# Changing a nanobody against a GST N-terminal domain-containing protein

The target is a GST N-terminal domain-containing protein: MVKPVIYTTPTCQFCKMAKAFFQEKGVAYEEKDVVSDLQARQEMVDKSGQLGVPVITIGDNVIVGFDRHALEHLLEEK

The starting nanobody, numbered sequentially along its chain: QVQLVETGGGLVQAGGSLRLSCAASGNTSGLKLMGWFRQAPGKQRELVAAIINYDDIVYADSVKGRFTISRDNTKGSVYLQMNSLKPEDTAVYYCAADSDPFFANGYAYWGRGTQVTVSS

The predicted pose of the binder on its target:
């Protein structure tokens, strides 16, 4: 269905884990760096209500932090 | 150690204004985020406005054009000027600070909060 988007910073360890999760599942994703991309930062705040990374979107679903089990369920539902 | 104290909350009629103040004391060097969060009854705490890296400002979409965050560099105080207040702005407002603006596990320092109540 919709390509996941991951909002990240260059030094974020949980962001690296989230990217590794999608790579493990063979899922293409888009990454947006909220340090350098101010539009992406505002998108993340508008969607999640907060500034912490990672924020992961799959369609209308917004997940704050890396929650492997929640992501697995969303991917199984397509 | 840093302590944050909010003042300026209260009861105000819709369309009115309030100015919140956050006084920071202790070792405030290295704080790269200072800002305001709010939590209404039954809702998650949400960002209202923050100053990142001393001069980079972000607002929640719901408050843009009505609220203004500012900082007094000589006092280390952070302010939130709230204009055109609506009943949906009713919440406890918290000052927060951290050395890392983007850390998802919560910020290191929080005030106790100040109640803002906007009556229709």
């Amino acid at each position: 269905m919709v390509k996941p988007v991951i909002y990240t910073t260059p030094t974020c360890q949980f962001c690296k884990m989230a990217k590794a999760f999608f790579q493990e599942k063979g899922v293409a994703y888009e990454e947006k760096d909220v340090v350098s991309d101010l539009q992406a930062r505002q998108e993340m705040v508008d969607k999640s209500g907060q500034l912490g990374v990672p924020v992961i979107t799959i369609g209308d679903n917004v997940i704050v932090g890396f929650d492997r089990h929640a992501l697995e369920h969303l991917l199984e539902e397509k | 150690q840093v302590q944050l104290v909010e003042t300026g909350g209260g009861l105000v009629q819709a369309g009115g204004s309030l100015r919140l103040s956050c006084a920071a004391s202790g070792n405030t060097s290295g704080l790269k985020l200072m800002g305001w969060f709010r939590q209404a009854p039954g809702k998650q705490r949400e960002l209202v406005a923050a100053i990142i890296n001393y001069d980079d400002i972000v607002y929640a979409d719901s408050v843009k054009g009505r609220f203004t965050i500012s900082r007094d560099n000589t006092k280390g105080s952070v302010y939130l000027q709230m204009n055109s207040l609506k009943p949906e702005d009713t919440a406890v407002y918290y000052c927060a600070a951290d050395s890392d603006p983007f850390f998802a596990n919560g910020y290191a320092y929080w005030g106790r909060g100040t109640q803002v109540t906007v009556s229709s």

All structures and effects here are computed predictions of the binding interface, not measurements.

## 1. What does A50R/I52V do?

In the binder's CDR2, A50 grazes target L51, while I52 rests against target R41 and L51. Predicted affinity is much lower than for the starting baseline. No reliable binding pose emerges. Arginine may be too large or too charged for this spot, though the two changes cannot be separated here.

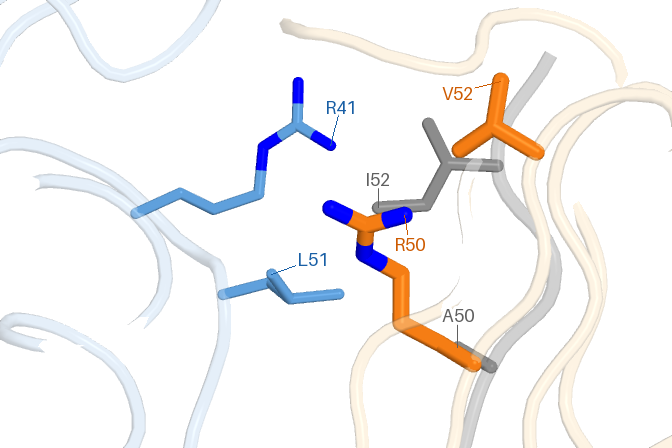
A50R/I52V laid onto the earlier pose near R41 and L51, with old side chains gray, new ones orange and target residues blue. These views use one predicted model apiece and draw its polar contacts as dashes; only those that persist from model to model count as bonds in the text.

## 2. How does A50L/P101L fare?

Binder A50 and P101, the latter in CDR3, both lightly brush target L51. The pair is predicted to be very harmful. The model cannot place the binder with confidence, perhaps because a leucine crowds the interface or losing proline loosens the loop.

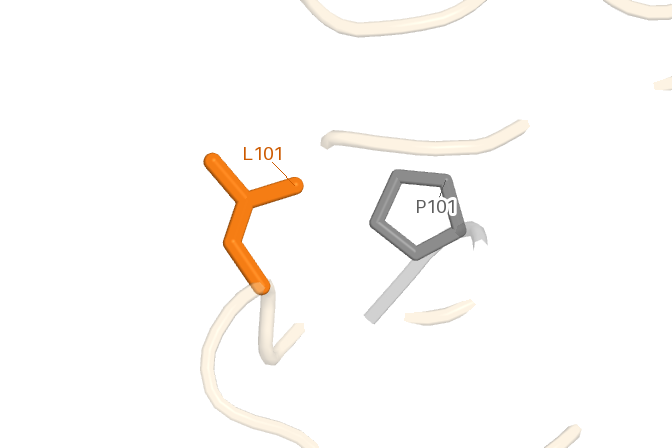
P101L laid onto the earlier pose, with no target residue close enough to draw.

## 3. What comes of S99K/F103S?

In CDR3, S99 has no lasting target contact and F103 only skims target G52. Predicted affinity is higher, and this becomes the baseline. K99 and S103 touch the target no more than their predecessors, so contacts do not explain the gain.

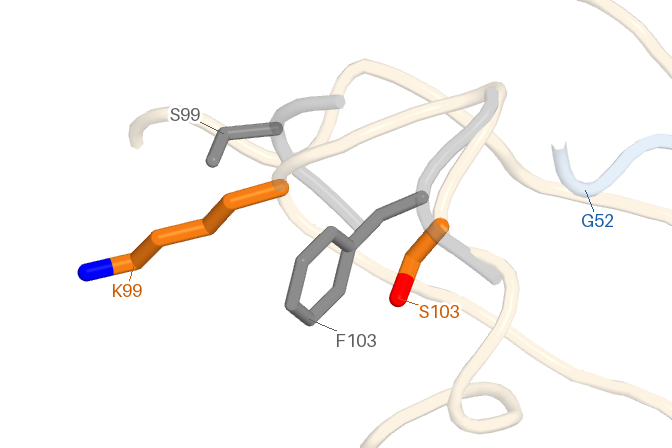
S99K/F103S, with target G52.

## 4. What is the effect of I52M/Y59H?

In the baseline's CDR2, I52 lies against target L51 and the backbone of Y59 hydrogen-bonds to target Q42. Together the changes are predicted to be very harmful. Yet M52 reaches both R41 and L51, and H59 keeps the backbone bond. The contacts leave the loss unexplained.

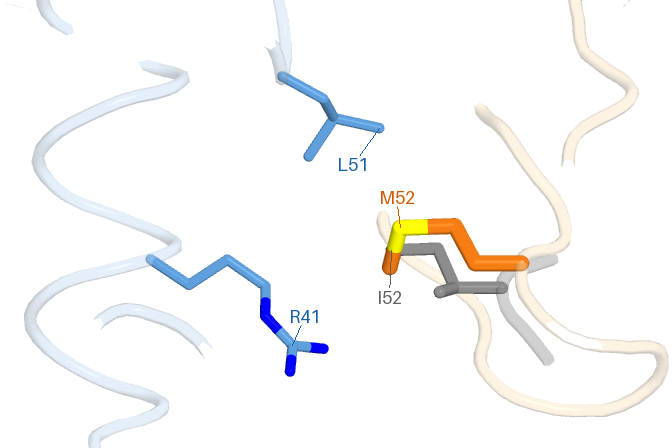
I52M, with target R41 and L51.

## 5. What happens with A104S?

Binder A104, in CDR3, sits against target G52. The change is predicted to be helpful and is kept. S104 meets target F14 and hydrogen-bonds to the backbone of target V53. Elsewhere, binder F102 gains contact with R41 while I52 loses L51. Serine probably helps by supplying a hydrogen-bond partner with very little added bulk.

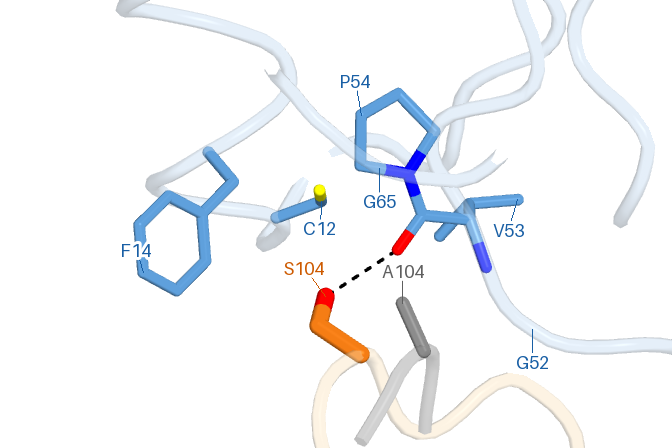
A104S, with target C12, F14, G52, V53, P54 and G65.

## 6. How does I57L/N105E compare?

Binder I57, in CDR2, makes no consistent contact, and N105, in CDR3, just reaches target F14. Predicted affinity is higher, so both changes carry forward. L57 stays off the target, while E105 lies against F14. Glutamate's longer chain may cover the ring better, although neither change is tested alone.

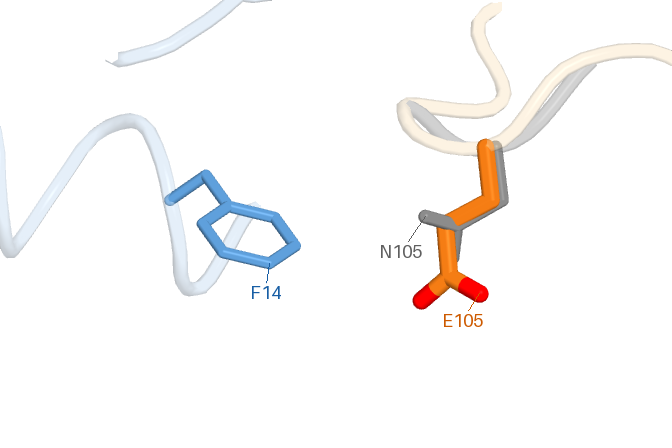
N105E, with target F14.

## 7. What does D56S/F102L do?

Binder D56, in CDR2, forms a salt bridge with target R41. F102, in CDR3, nestles among target T9, V34, V35, R41, L51 and V53, with a backbone-to-backbone hydrogen bond to V53. This step leaves predicted affinity much lower. The pose becomes uncertain. Serine cannot form the salt bridge, and leucine would fill less of the largely hydrophobic pocket, so either could be responsible.

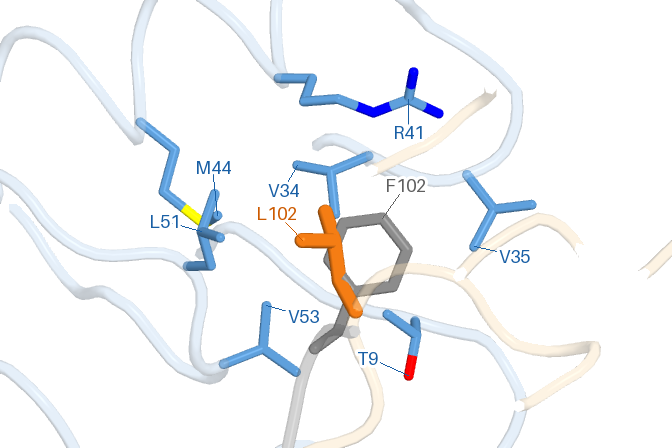
F102L, with target T9, V34, V35, R41, M44, L51 and V53.

## 8. What comes of A50W/E105F?

Binder A50 is at the edge of target L51, and E105 rests on target F14. The combination is predicted to be very harmful. No dependable pose is found. Crowding at 50 is a plausible cause, though a contribution from F105 cannot be excluded.

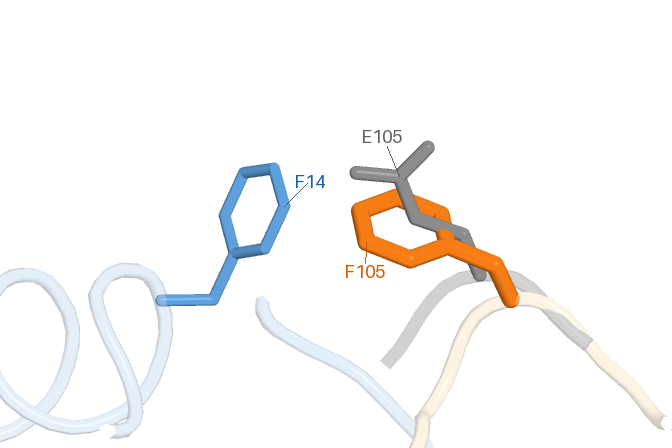
E105F, with target F14.

## 9. What about A50Y alone?

This step replaces only binder A50, with its faint contact to target L51. Predicted affinity is much lower. Again the binder has no settled pose, and here one change is enough. Together with the arginine, leucine and tryptophan variants, this suggests that position 50 has little room to spare.

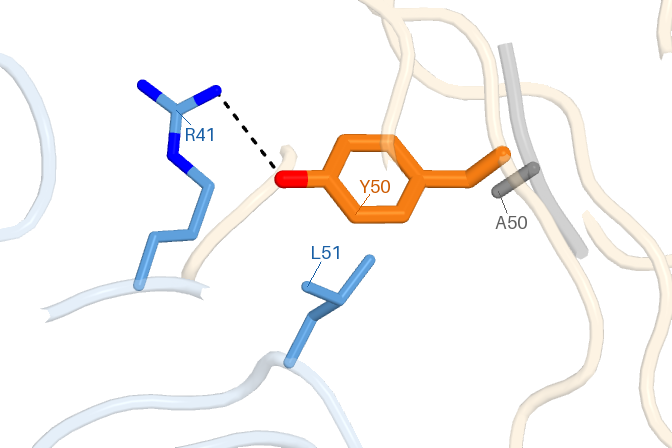
A50Y, with target R41 and L51.

## 10. How does L33F/F102Y fare?

Binder L33, in CDR1, grazes target L51, while F102 occupies the pocket between target T9, V34, V35, R41, L51 and V53. The pair is predicted to be helpful and joins the baseline. F33 makes fuller contact with L51. Y102 keeps the backbone bond to V53 and most of the packing, and adds a hydrogen bond to R41. Better hydrophobic cover and the new polar link could both contribute.

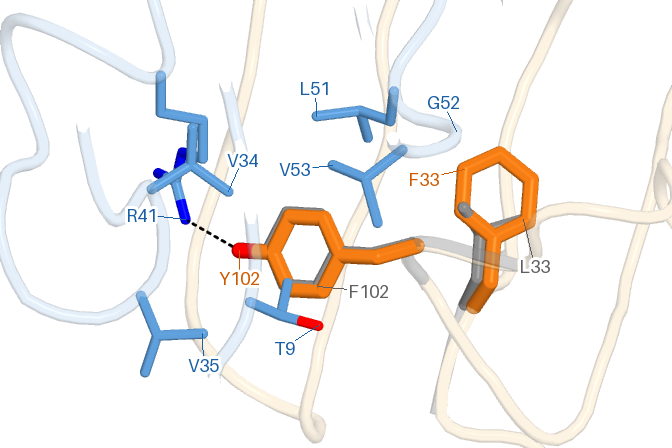
L33F/F102Y, with target T9, V34, V35, R41, L51, G52 and V53.

## 11. What about I52V alone?

Binder I52 now leans on target R41. Predicted affinity is about the same, and the baseline keeps isoleucine. V52 only brushes R41 and L51, so the extra methyl group seems to add little. Although the baseline has since changed, this points to A50R as the likelier cause in step 1.

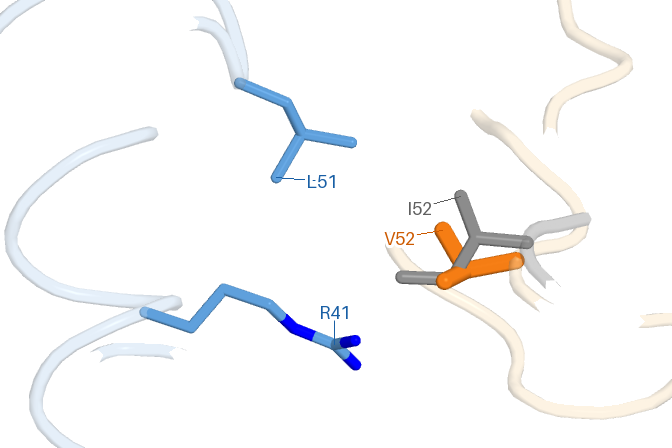
I52V, with target R41 and L51.

## 12. What is the effect of F33Y/Y102N?

Binder F33 covers target L51, and Y102 fills its pocket while hydrogen-bonding to target R41 and V53. These changes are predicted to be very harmful. The model finds no convincing pose. Small, polar asparagine probably leaves the pocket underfilled, and the role of Y33 is unresolved.

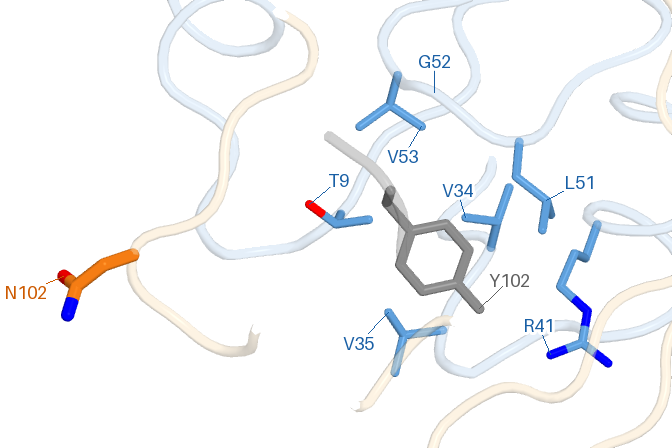
Y102N laid onto the earlier pose, with target T9, V34, V35, R41, L51, G52 and V53.

## 13. What happens with Y102R/E105H?

Binder Y102 holds the pocket beside target R41, while E105 now only skims target F14. With both replaced, predicted affinity is much lower. The pose is unreliable. Arginine would bring positive charge into hydrophobic surroundings next to R41, a likely mismatch, though H105 may also matter.

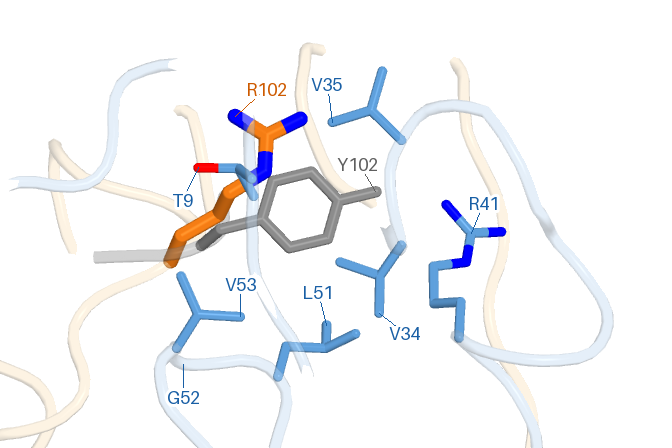
Y102R, with target T9, V34, V35, R41, L51, G52 and V53.

## 14. How does I52P/D56G compare?

Binder I52 and D56 both engage target R41, through packing and a salt bridge respectively. The step is predicted to be very harmful. No stable placement emerges. The charge pair is necessarily lost, and proline and glycine may also reshape CDR2.

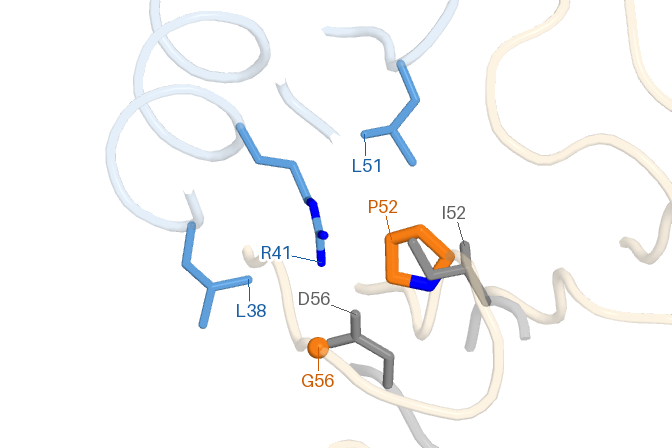
I52P/D56G, with target L38, R41 and L51.

## 15. What does D56W/Y102Q do?

Binder D56 pairs with the charge of target R41, and Y102 hydrogen-bonds to the same residue from the pocket. Predicted affinity is much lower. The binder cannot be placed reliably, plausibly because both the acid and the pocket's ring are gone. Every replacement of D56 comes with a second change, so its own importance remains an inference.

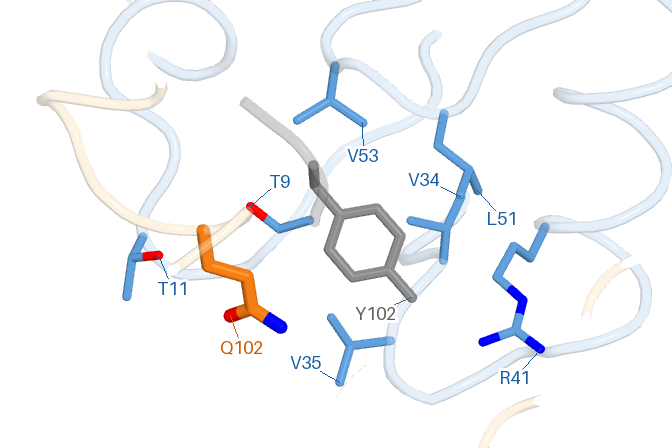
Y102Q laid onto the earlier pose, with target T9, T11, V34, V35, R41, L51 and V53.

## 16. What comes of G30S/S103Y?

Binder G30, in CDR1, has no regular target contact, and S103 lightly touches target G52 and V53. The pair is predicted to be very harmful. S30 stays off the target and Y103 merely grazes G52. Binder S104 trades F14 for G52 and V53, and I52 regains L51. A bulky residue at 103 may shift the loop, which would fit step 3, but neither step isolates it.

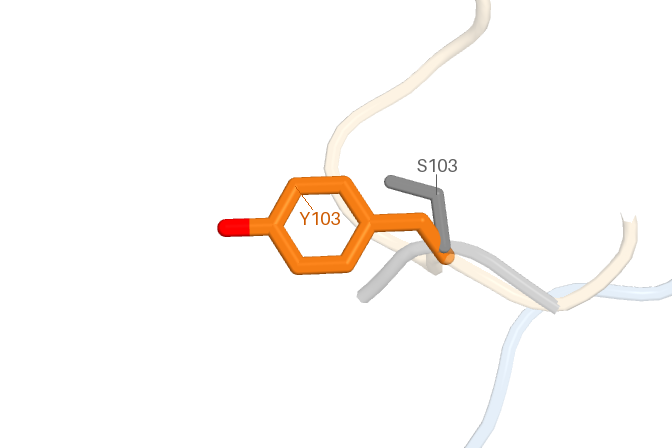
S103Y, with no target residue close enough to draw.

## 17. What is the effect of P101T?

Binder P101 makes only glancing contact with target L51. Predicted affinity is lower. T101 touches L51 just as lightly, but two hydrogen bonds disappear: binder K64 to target Q42, and binder Y102 to target R41. Proline's rigidity probably holds CDR3 in position, a reading consistent with step 2.

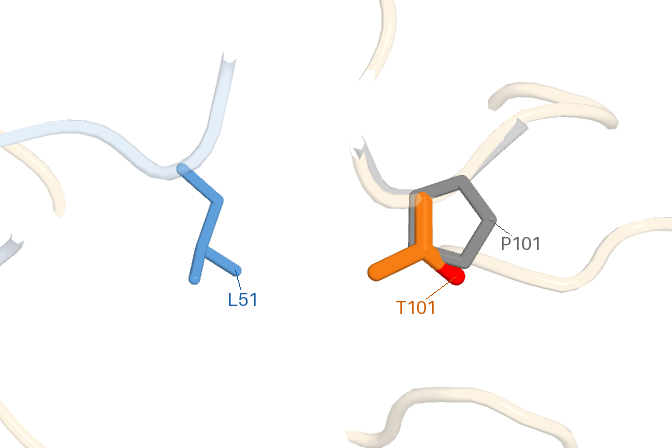
P101T, with target L51.

## 18. How does S103L/S104K fare?

Binder S103 brushes target G52 and V53, while S104 meets target F14 and hydrogen-bonds to the V53 backbone. The changes are predicted to be very harmful. L103 only skims G52, and K104 lies against target G52, V64 and G65 instead of making serine's contacts. Binder I52 gains L51 and binder V58 gains R41. These new contacts apparently cannot offset the lost hydrogen bond or the added bulk.

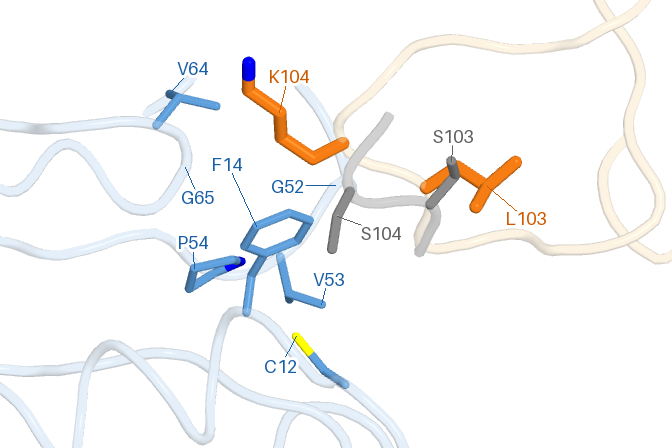
S103L/S104K, with target C12, F14, G52, V53, P54, V64 and G65.

## Which design is best overall?

The baseline from step 10 is best, combining L33F/I57L/S99K/F102Y/F103S/A104S/N105E. Its predicted affinity is much higher than the starting design's, and its interface is modelled with confidence.

Its sequence: QVQLVETGGGLVQAGGSLRLSCAASGNTSGLKFMGWFRQAPGKQRELVAAIINYDDLVYADSVKGRFTISRDNTKGSVYLQMNSLKPEDTAVYYCAADKDPYSSEGYAYWGRGTQVTVSS

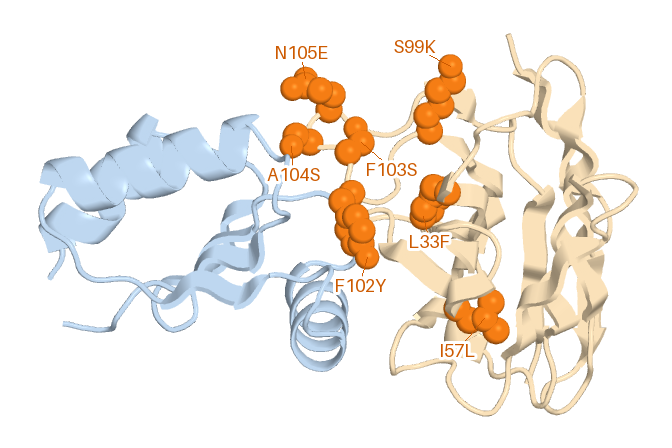
The final complex, with the target pale blue, the binder pale orange and side chains that differ from the start as orange spheres.

## What does this target want from a binder?

The predictions favor an aromatic ring at binder position 102, in the pocket formed by target T9, V34, V35, R41 and L51, with its backbone bonded to V53. Tyrosine can also hydrogen-bond to R41. Around it, they favor proline at 101, a small residue at 103, and serine at 104 to reach F14 and the V53 backbone.

Target L51 appears to suit hydrophobic partners, here binder F33 and framework L47, which also meets target V45 and bonds to the G49 backbone. Target R41 pairs with the acid at binder 56, and isoleucine or valine serves beside it at 52. Binder K64 and the Y59 backbone hydrogen-bond to target Q42. Binder D61 remains near the like-charged target D46, a possible repulsion that no step tests.

The predictions argue against enlarging binder A50 or replacing P101. With less certainty, since these changes come in pairs, they also disfavor a non-aromatic residue at 102, loss of the acid at 56, and bulk at 103 or 104.